Engineer: The target is a putative snRNP Sm-like protein from Archaea: MAILIVKPLDILKQAIGKNVIVVLKGKREYRGVLDGYDPHMNLVLKNAEELVSGESVGRTATIIVRGDNVIYISP

The starting binder is a nanobody: EVQLVESGGGLVQPGGSLTLSCAASGFTVSTYLMAWYRQAPGKKRELVAYITEDGSPTYMKSVKGRFTISRDNAKNSVYLQMNSLRAEDTAVYYCAAFDPDEPGTYWGQGTLVTVSS

Predicted starting complex, target first:
């Protein structure tokens, strides 16, 4: 019986161009459009809002989010 | 104390080249994802390029083919080689460091690049 394995990069590929919520360690999150990713699961977001402890601290046109700090991503 | 110091900015004509350097202190760049951002007048800061710990670079579409990011772990430094410069590349360029264990970003003070005919 074949086992279907859904790779994490396939999930990110499906989310390209969509608004996502990226939750990080330390009560930090980003909300923006997923523009890209790499094999280390680092994420590139456009028009990204940063929230610290639920409070918006600004927007950046394009950011990198280090994959090692990500708890989850919600399309 | 973590510190990033950018240098190498200046005035350059369109089509010209410039090398930016980022010297780090208070941490060892070898275990950090390192990046260059830029902020043009009146614009929000944007990612330009980043390089992972293993030396794998990634470039935004606007600079791919013209810019090269590199790291020199022995010198605790990161570089941005900028070729075929355009007026749109005019900005303050910032070095950034991304800790694998802490989600905050360390920023330098920036170095100004002006591309003017």
């Amino acid at each position: 019986m074949a086992i279907l394995i859904v790779k994490p990069l396939d999930i990110l590929k499906q989310a390209i161009g969509k608004n996502v919520i990226v939750v990080l360690k330390g009560k930090r999150e980003y909300r923006g459009v997923l523009d890209g990713y790499d094999p280390h699961m680092n994420l590139v977001l456009k028009n990204a809002e940063e929230l610290v402890s639920g409070e918006s601290v600004g927007r950046t046109a394009t950011i990198i989010v280090r994959g090692d700090n990500v708890i989850y991503i919600s399309p | 104390e973590v510190q990033l110091v950018e240098s190498g900015g200046g005035l350059v004509q369109p089509g010209g080249s410039l090398t930016l350097s980022c010297a780090a202190s208070g941490f060892t760049v070898s275990t950090y994802l390192m990046a260059w951002y830029r902020q043009a007048p009146g614009k929000k800061r944007e990612l330009v390029a980043y390089i992972t710990e293993d030396g794998s670079p990634t470039y935004m579409k606007s600079v791919k083919g013209r810019f090269t990011i590199s790291r020199d772990n022995a010198k605790n430094s990161v570089y941005l080689q900028m070729n075929s410069l355009r007026a749109e590349d005019t900005a303050v360029y910032y070095c950034a460091a991304f800790d694998p264990d802490e989600p905050g970003t360390y920023w330098g003070q920036g170095t100004l690049v002006t591309v003017s005919s």

Where do they meet?

Analyst: Numbering is sequential along each chain, without an antibody scheme. The binder's framework lies against the target strand carrying Thr62, Ile63 and Ile64. CDR2 reaches target Asp38, His40 and Arg66, while CDR3 extends from Ile64 to Asn69 and a patch around Leu24. All structures and binding effects here are computed, not measured. Each trial is compared with the template, the best design so far.

Engineer: Binder Tyr50 hydrogen-bonds to target Asp38 and rests against Ile64, while binder Asp54 hydrogen-bonds to target His40. Would you expect Y50N+D54T to loosen the hold?

Analyst: Yes, the predicted hold loosens greatly, and no reliable binding pose emerges. Asparagine may be too short to replace tyrosine's ring and hydroxyl, though either mutation could be responsible.

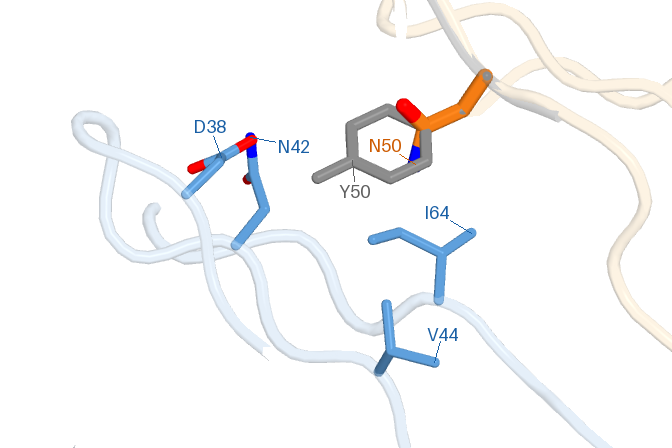
Y50N overlaid on the template's pose near target Asp38 and Ile64, with the old side chain gray, the new one orange and target residues blue. Throughout, dashed lines are the polar contacts of just the one model drawn; some don't hold up in repeat predictions, and the text doesn't count them.

Engineer: Y50T+D101R changes that tyrosine along with binder Asp101, which grazes target Lys25 and Asn69. Estimate whether it improves, impairs or maintains binding.

Analyst: It likely impairs binding severely, leaving the pose uncertain. Threonine's hydroxyl probably cannot reach target Asp38, and arginine might be unwelcome near Lys25.

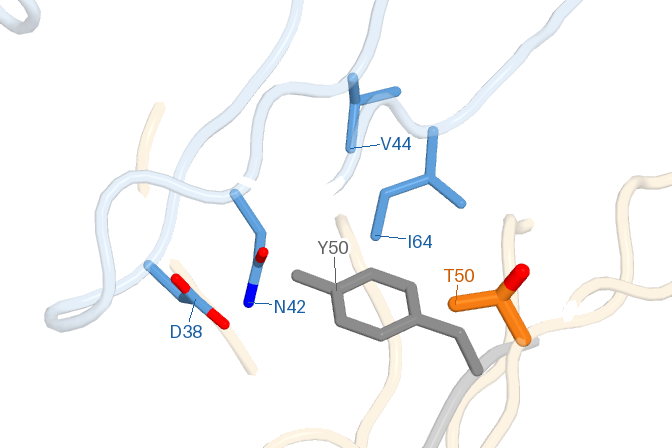
Y50T with target Asp38, Asn42, Val44 and Ile64.

Engineer: Suppose Y50V+P103D goes in. Besides the tyrosine, it replaces CDR3's Pro103, which sits against target Leu24, Lys25, Arg28 and Asn69. What happens to binding?

Analyst: Predicted binding decreases sharply, with no dependable placement. Aspartate might seem suited to those basic neighbours, but this pair sacrifices two rings that plausibly provide a close fit.

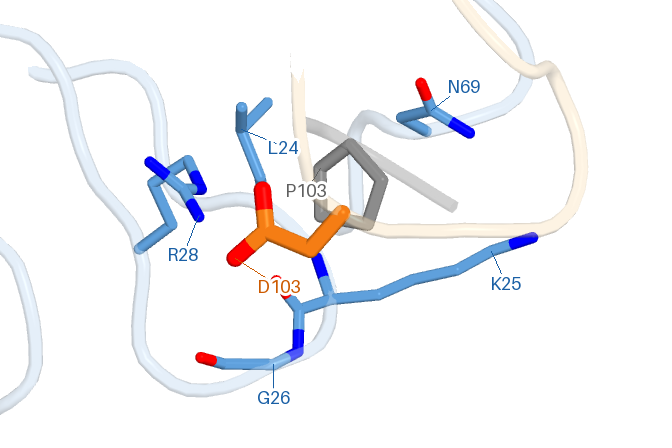
P103D overlaid on the template's pose near target Leu24, Lys25, Arg28 and Asn69.

Engineer: Could D54H+D99Y cost some grip? Binder Asp54 bonds to target His40, and binder Asp99 only brushes target Arg66 and Asn69.

Analyst: Yes, the modelled grip loosens greatly, and the new contacts are unclear. A lost hydrogen bond or a CDR3 distorted by the bulky ring could explain it.

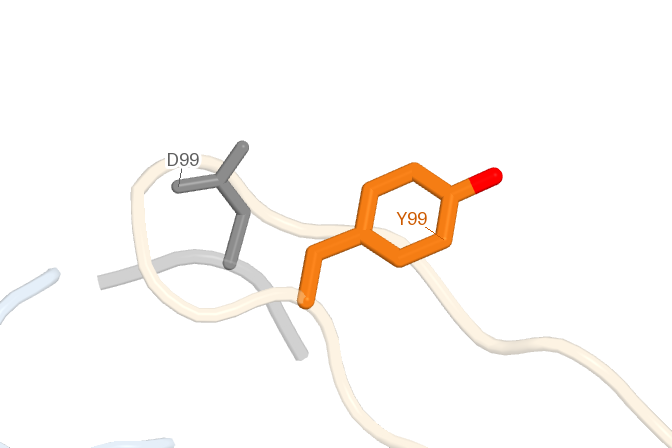
D99Y, with no target residue close enough to be drawn.

Engineer: Would you expect Y50P+D101R to loosen the hold? It replaces the ring on target Asp38 and Ile64 and the aspartate near target Lys25.

Analyst: Yes, the predicted hold is far looser, without a settled pose. Proline lacks tyrosine's reach and may also disturb the binder's backbone. Arginine's share cannot be separated.

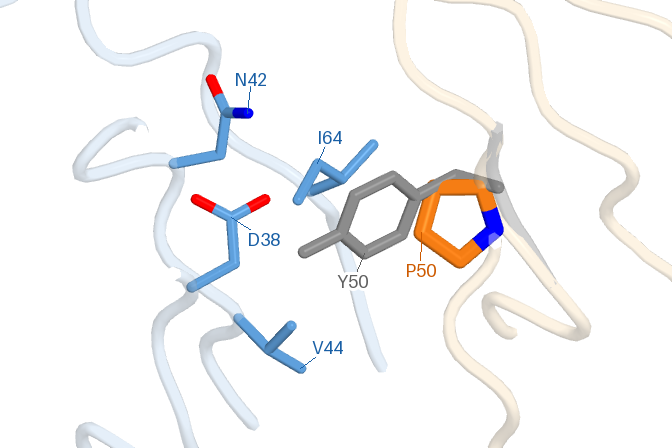
Y50P overlaid on the template's pose near target Asp38 and Ile64.

Engineer: Estimate the effect of T31S+P103S. Thr31 in CDR1 skims target Arg66, and binder Pro103 covers the target's Leu24 patch.

Analyst: It likely impairs binding badly, and no trustworthy pose results. The proline has more contact to lose, and serine may make the loop floppier, but this trial does not isolate it.

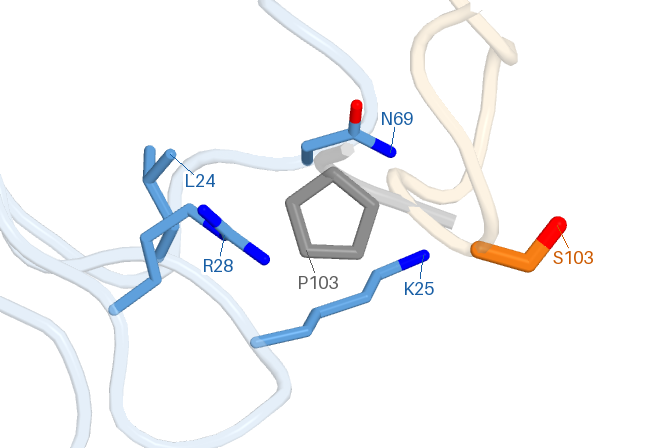
P103S overlaid on the template's pose near target Leu24, Lys25, Arg28 and Asn69.

Engineer: What happens with E102T+P103I? It changes the same proline and binder Glu102, which hardly meets target Asn69.

Analyst: Computed binding decreases steeply, with the placement unresolved. Isoleucine is nonpolar too, so proline's shape may matter more than greasiness, although losing the glutamate could contribute.

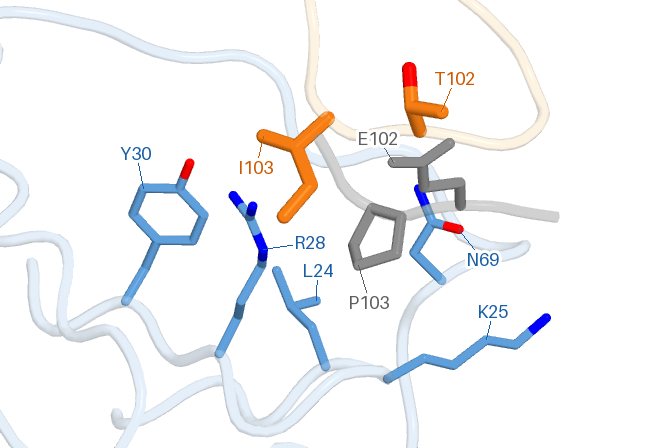
E102T+P103I with target Leu24, Lys25, Arg28, Tyr30 and Asn69.

Engineer: In CDR3, Phe98 lies on target Ile64 and Arg66, and Pro100 on Arg66. They make backbone hydrogen bonds to target Arg66 and Asn69, respectively. Could F98Y+P100A cost some grip?

Analyst: No, the predicted grip tightens greatly, and this becomes the template. Tyr98 keeps the phenylalanine's contacts, while Ala100 rests on target Asp68 and retains the Asn69 bond. Binder Asp99 gains a backbone hydrogen bond to Asn69 too. Binder Leu33 shifts from target Ile64 to Arg66, and the bond to target His40 disappears. Removing proline may let the loop settle closer, but neither mutation can take sole credit.

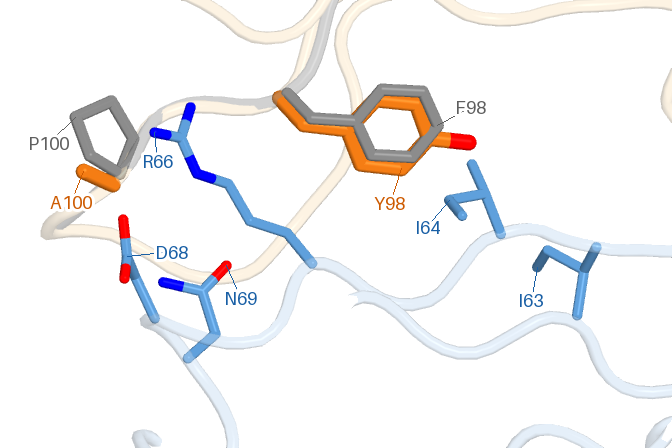
F98Y+P100A with target Ile64, Arg66, Asp68 and Asn69.

Engineer: Would you expect D99E+A100T to loosen the hold? Both old residues bond to target Asn69, and the alanine touches Asp68.

Analyst: Yes, the modelled hold loosens greatly. Both new residues merely graze the target, and those bonds vanish. Binder Tyr37 and Arg45 also lose hydrogen bonds to the target backbone, suggesting that extra bulk in the loop unsettles the framework's fit.

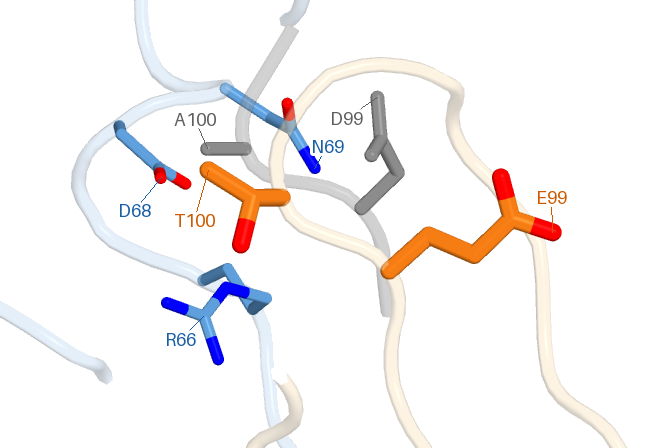
D99E+A100T with target Arg66, Asp68 and Asn69.

Engineer: Binder Leu33 leans on target Arg66, and binder Pro103 on target Leu24, Lys25 and Asn69. Does L33H+P103S improve, impair or maintain binding?

Analyst: It likely impairs binding heavily, with no credible pose. Two nonpolar contacts turn polar, which could weaken packing at either site.

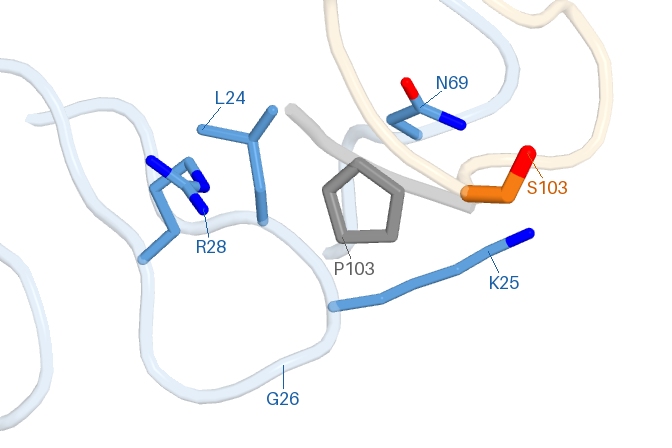
P103S overlaid on the template's pose near target Leu24, Lys25, Gly26 and Asn69.

Engineer: Suppose A35M+Y50L goes in. Binder Ala35 just reaches target Ile64, while binder Tyr50 now meets target Asp38, Asn42 and Ile64. What happens?

Analyst: Predicted binding decreases sharply, and the pose is uncertain. Leucine's side chain cannot hydrogen-bond to Asp38, and methionine may crowd Ile64.

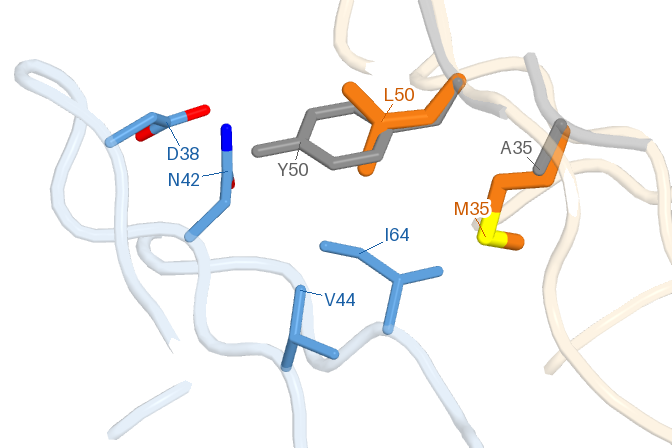
A35M+Y50L overlaid on the template's pose near target Asp38, Asn42 and Ile64.

Engineer: Could E53Y+D99E cost some grip? Binder Glu53 forms a salt bridge with target Arg66, and binder Asp99 has its backbone bond to target Asn69.

Analyst: Yes, the computed grip is far looser, with no reliable placement. Tyrosine cannot supply the salt bridge's charge. D99E may contribute too, since both pairs containing it fare poorly.

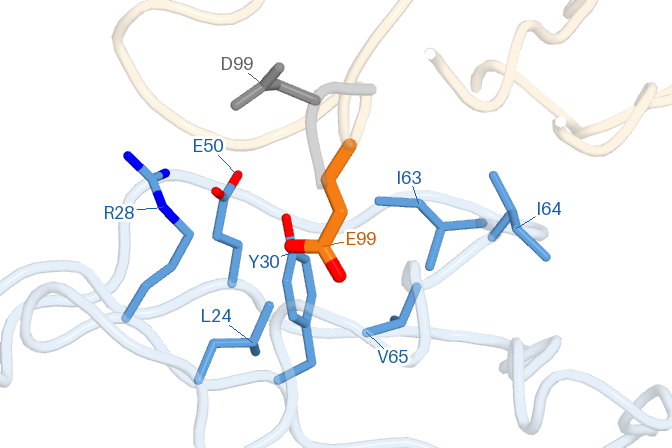
D99E overlaid on the template's pose, with target Leu24, Arg28, Tyr30, Ile63 and Ile64.

Engineer: Binder Tyr98 lies against target Ile64 and Arg66, while binder Thr105 makes no lasting contact. Would you expect Y98L+T105I to loosen the hold?

Analyst: No, the predicted hold tightens, and this becomes the template. Leu98 keeps both contacts and the backbone bond to Arg66, so an aromatic ring seems unnecessary. Ile105 reaches target Ile63. Binder Leu33 regains target Ile64, while binder Tyr50 leaves target Asn42. Broader nonpolar coverage of the target's isoleucines plausibly explains the pair's advantage.

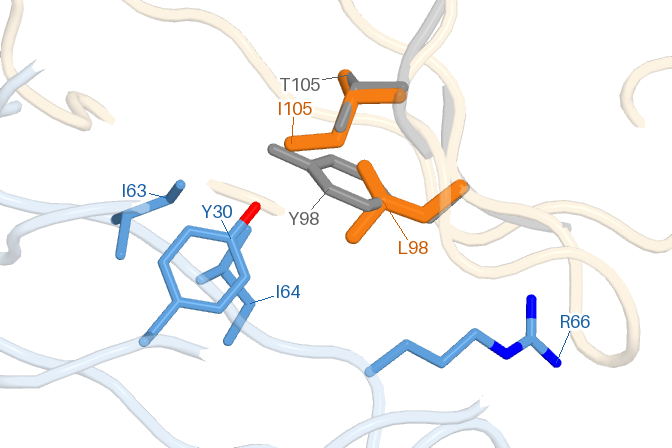
Y98L+T105I with target Tyr30, Ile63, Ile64 and Arg66.

Engineer: Estimate the effect of A100V+P103D, replacing the alanine on target Asp68 and the proline on the target's Leu24 patch.

Analyst: It likely impairs binding severely, leaving no clear pose. Branched valine may crowd the loop, and aspartate may be costly to bury beside Leu24.

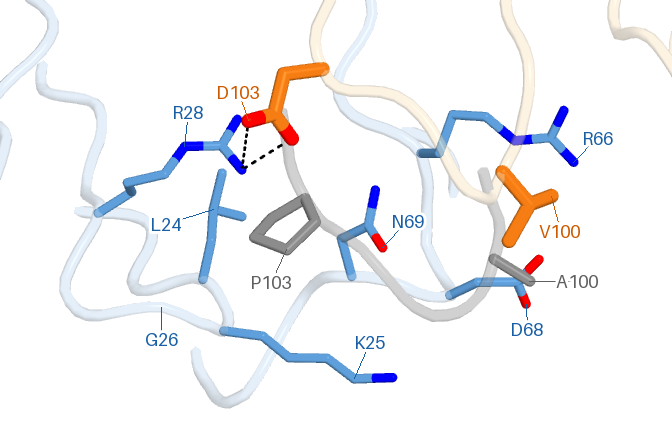
A100V+P103D with target Leu24, Lys25, Asp68 and Asn69.

Engineer: What happens with A100Y+D101N? The alanine meets target Asp68 and Asn69, and the aspartate lightly touches target Lys25 and Asn69.

Analyst: Predicted binding decreases. Tyr100 keeps the alanine's contacts and adds target Arg66, Asn101 stays peripheral, and binder Leu33 loses target Ile64. These contacts do not clearly explain the decline.

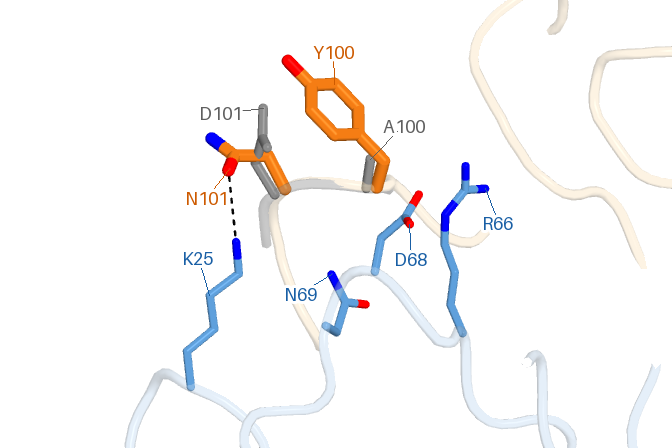
A100Y+D101N with target Lys25, Arg66, Asp68 and Asn69.

Engineer: Could A100L+P103Q cost some grip? Again the old residues rest on target Asp68 and the Leu24 patch.

Analyst: Yes, the expected grip loosens greatly, and the contacts cannot be trusted. Both replacements are larger and more flexible, which may spoil the loop's fit.

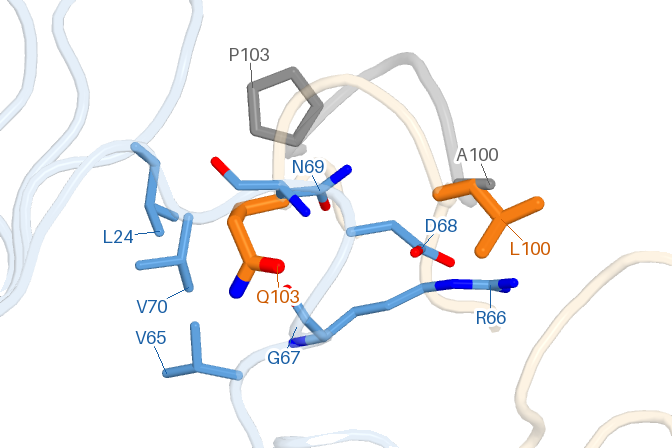
A100L+P103Q overlaid on the template's pose near target Leu24, Arg66, Asp68 and Asn69.

Engineer: Binder Leu33 touches target Ile64 and Arg66, and binder Gly104 grazes target Arg28. Would you expect L33Y+G104D to loosen the hold?

Analyst: Yes, the predicted hold loosens. Tyr33 hydrogen-bonds to target Asn42 and keeps Arg66, while Asp104 forms a salt bridge with target Arg28, which binder Pro103 also touches. However, binder positions 33 and 37 both lose their packing against target Ile64. The polar gains may not repay that loss.

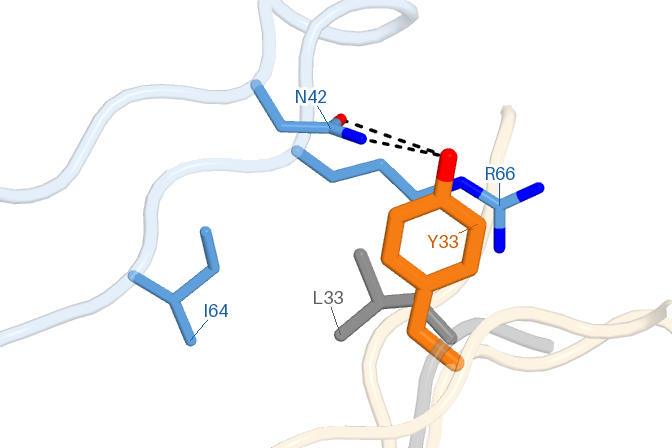
L33Y with target Asn42, Ile64 and Arg66.

Engineer: Estimate the effect of D54H+A100R. Binder Asp54 now only brushes target His40, and binder Ala100 meets target Asp68 and Asn69.

Analyst: It likely impairs binding greatly. Neither new residue keeps a stable target contact. Arginine could in principle pair with Asp68, but may be too long for this spot, and histidine's role is unresolved.

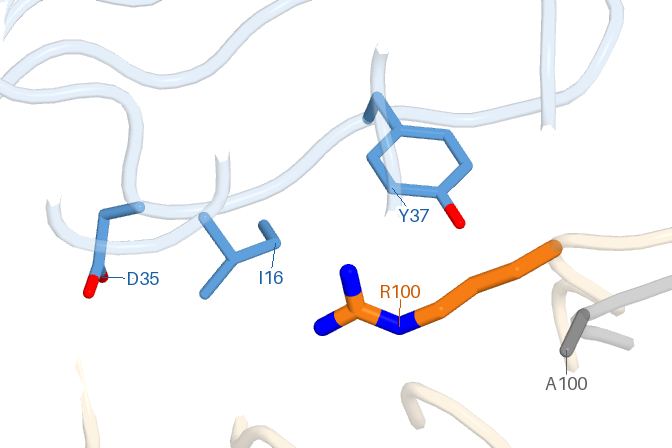
A100R, with the template overlaid on the variant's pose, and target Ile16, Asp35 and Tyr37.

Engineer: Which design ranks highest overall?

Analyst: The one carrying F98L+P100A+T105I relative to the start, which it far outranks in predicted binding: EVQLVESGGGLVQPGGSLTLSCAASGFTVSTYLMAWYRQAPGKKRELVAYITEDGSPTYMKSVKGRFTISRDNAKNSVYLQMNSLRAEDTAVYYCAALDADEPGIYWGQGTLVTVSS

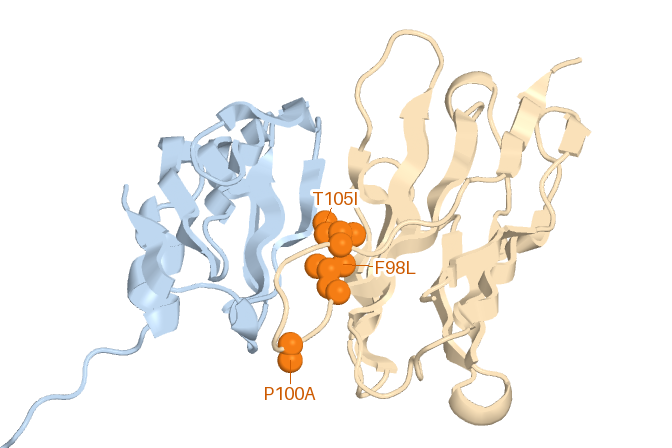
The final complex, with the target pale blue, the binder pale orange and side chains that differ from the start as orange spheres.

Engineer: What does this target want from a binder?

Analyst: The predictions favor nonpolar cover over target Ile63 and Ile64, supplied by binder Leu33, Tyr37, Leu47, Tyr50, Leu98 and Ile105. Alongside, binder Arg45 and Leu47 pair backbone to backbone with target Ala61 and Thr62, although no trial varies them.

Around that core, they favor binder Tyr50 reaching target Asp38 and an acidic residue at binder position 53 facing target Arg66. In CDR3, they favor Asp99 and a small Ala100, both making backbone bonds to target Asn69, with Pro103 against target Leu24 and Lys25.

They argue against replacing binder Tyr50 or Pro103, enlarging Asp99 or Ala100, or trading cover of target Ile64 for polar contacts. Every such variant ranks lower, but mutations always come in pairs here, so each single-position preference remains an inference.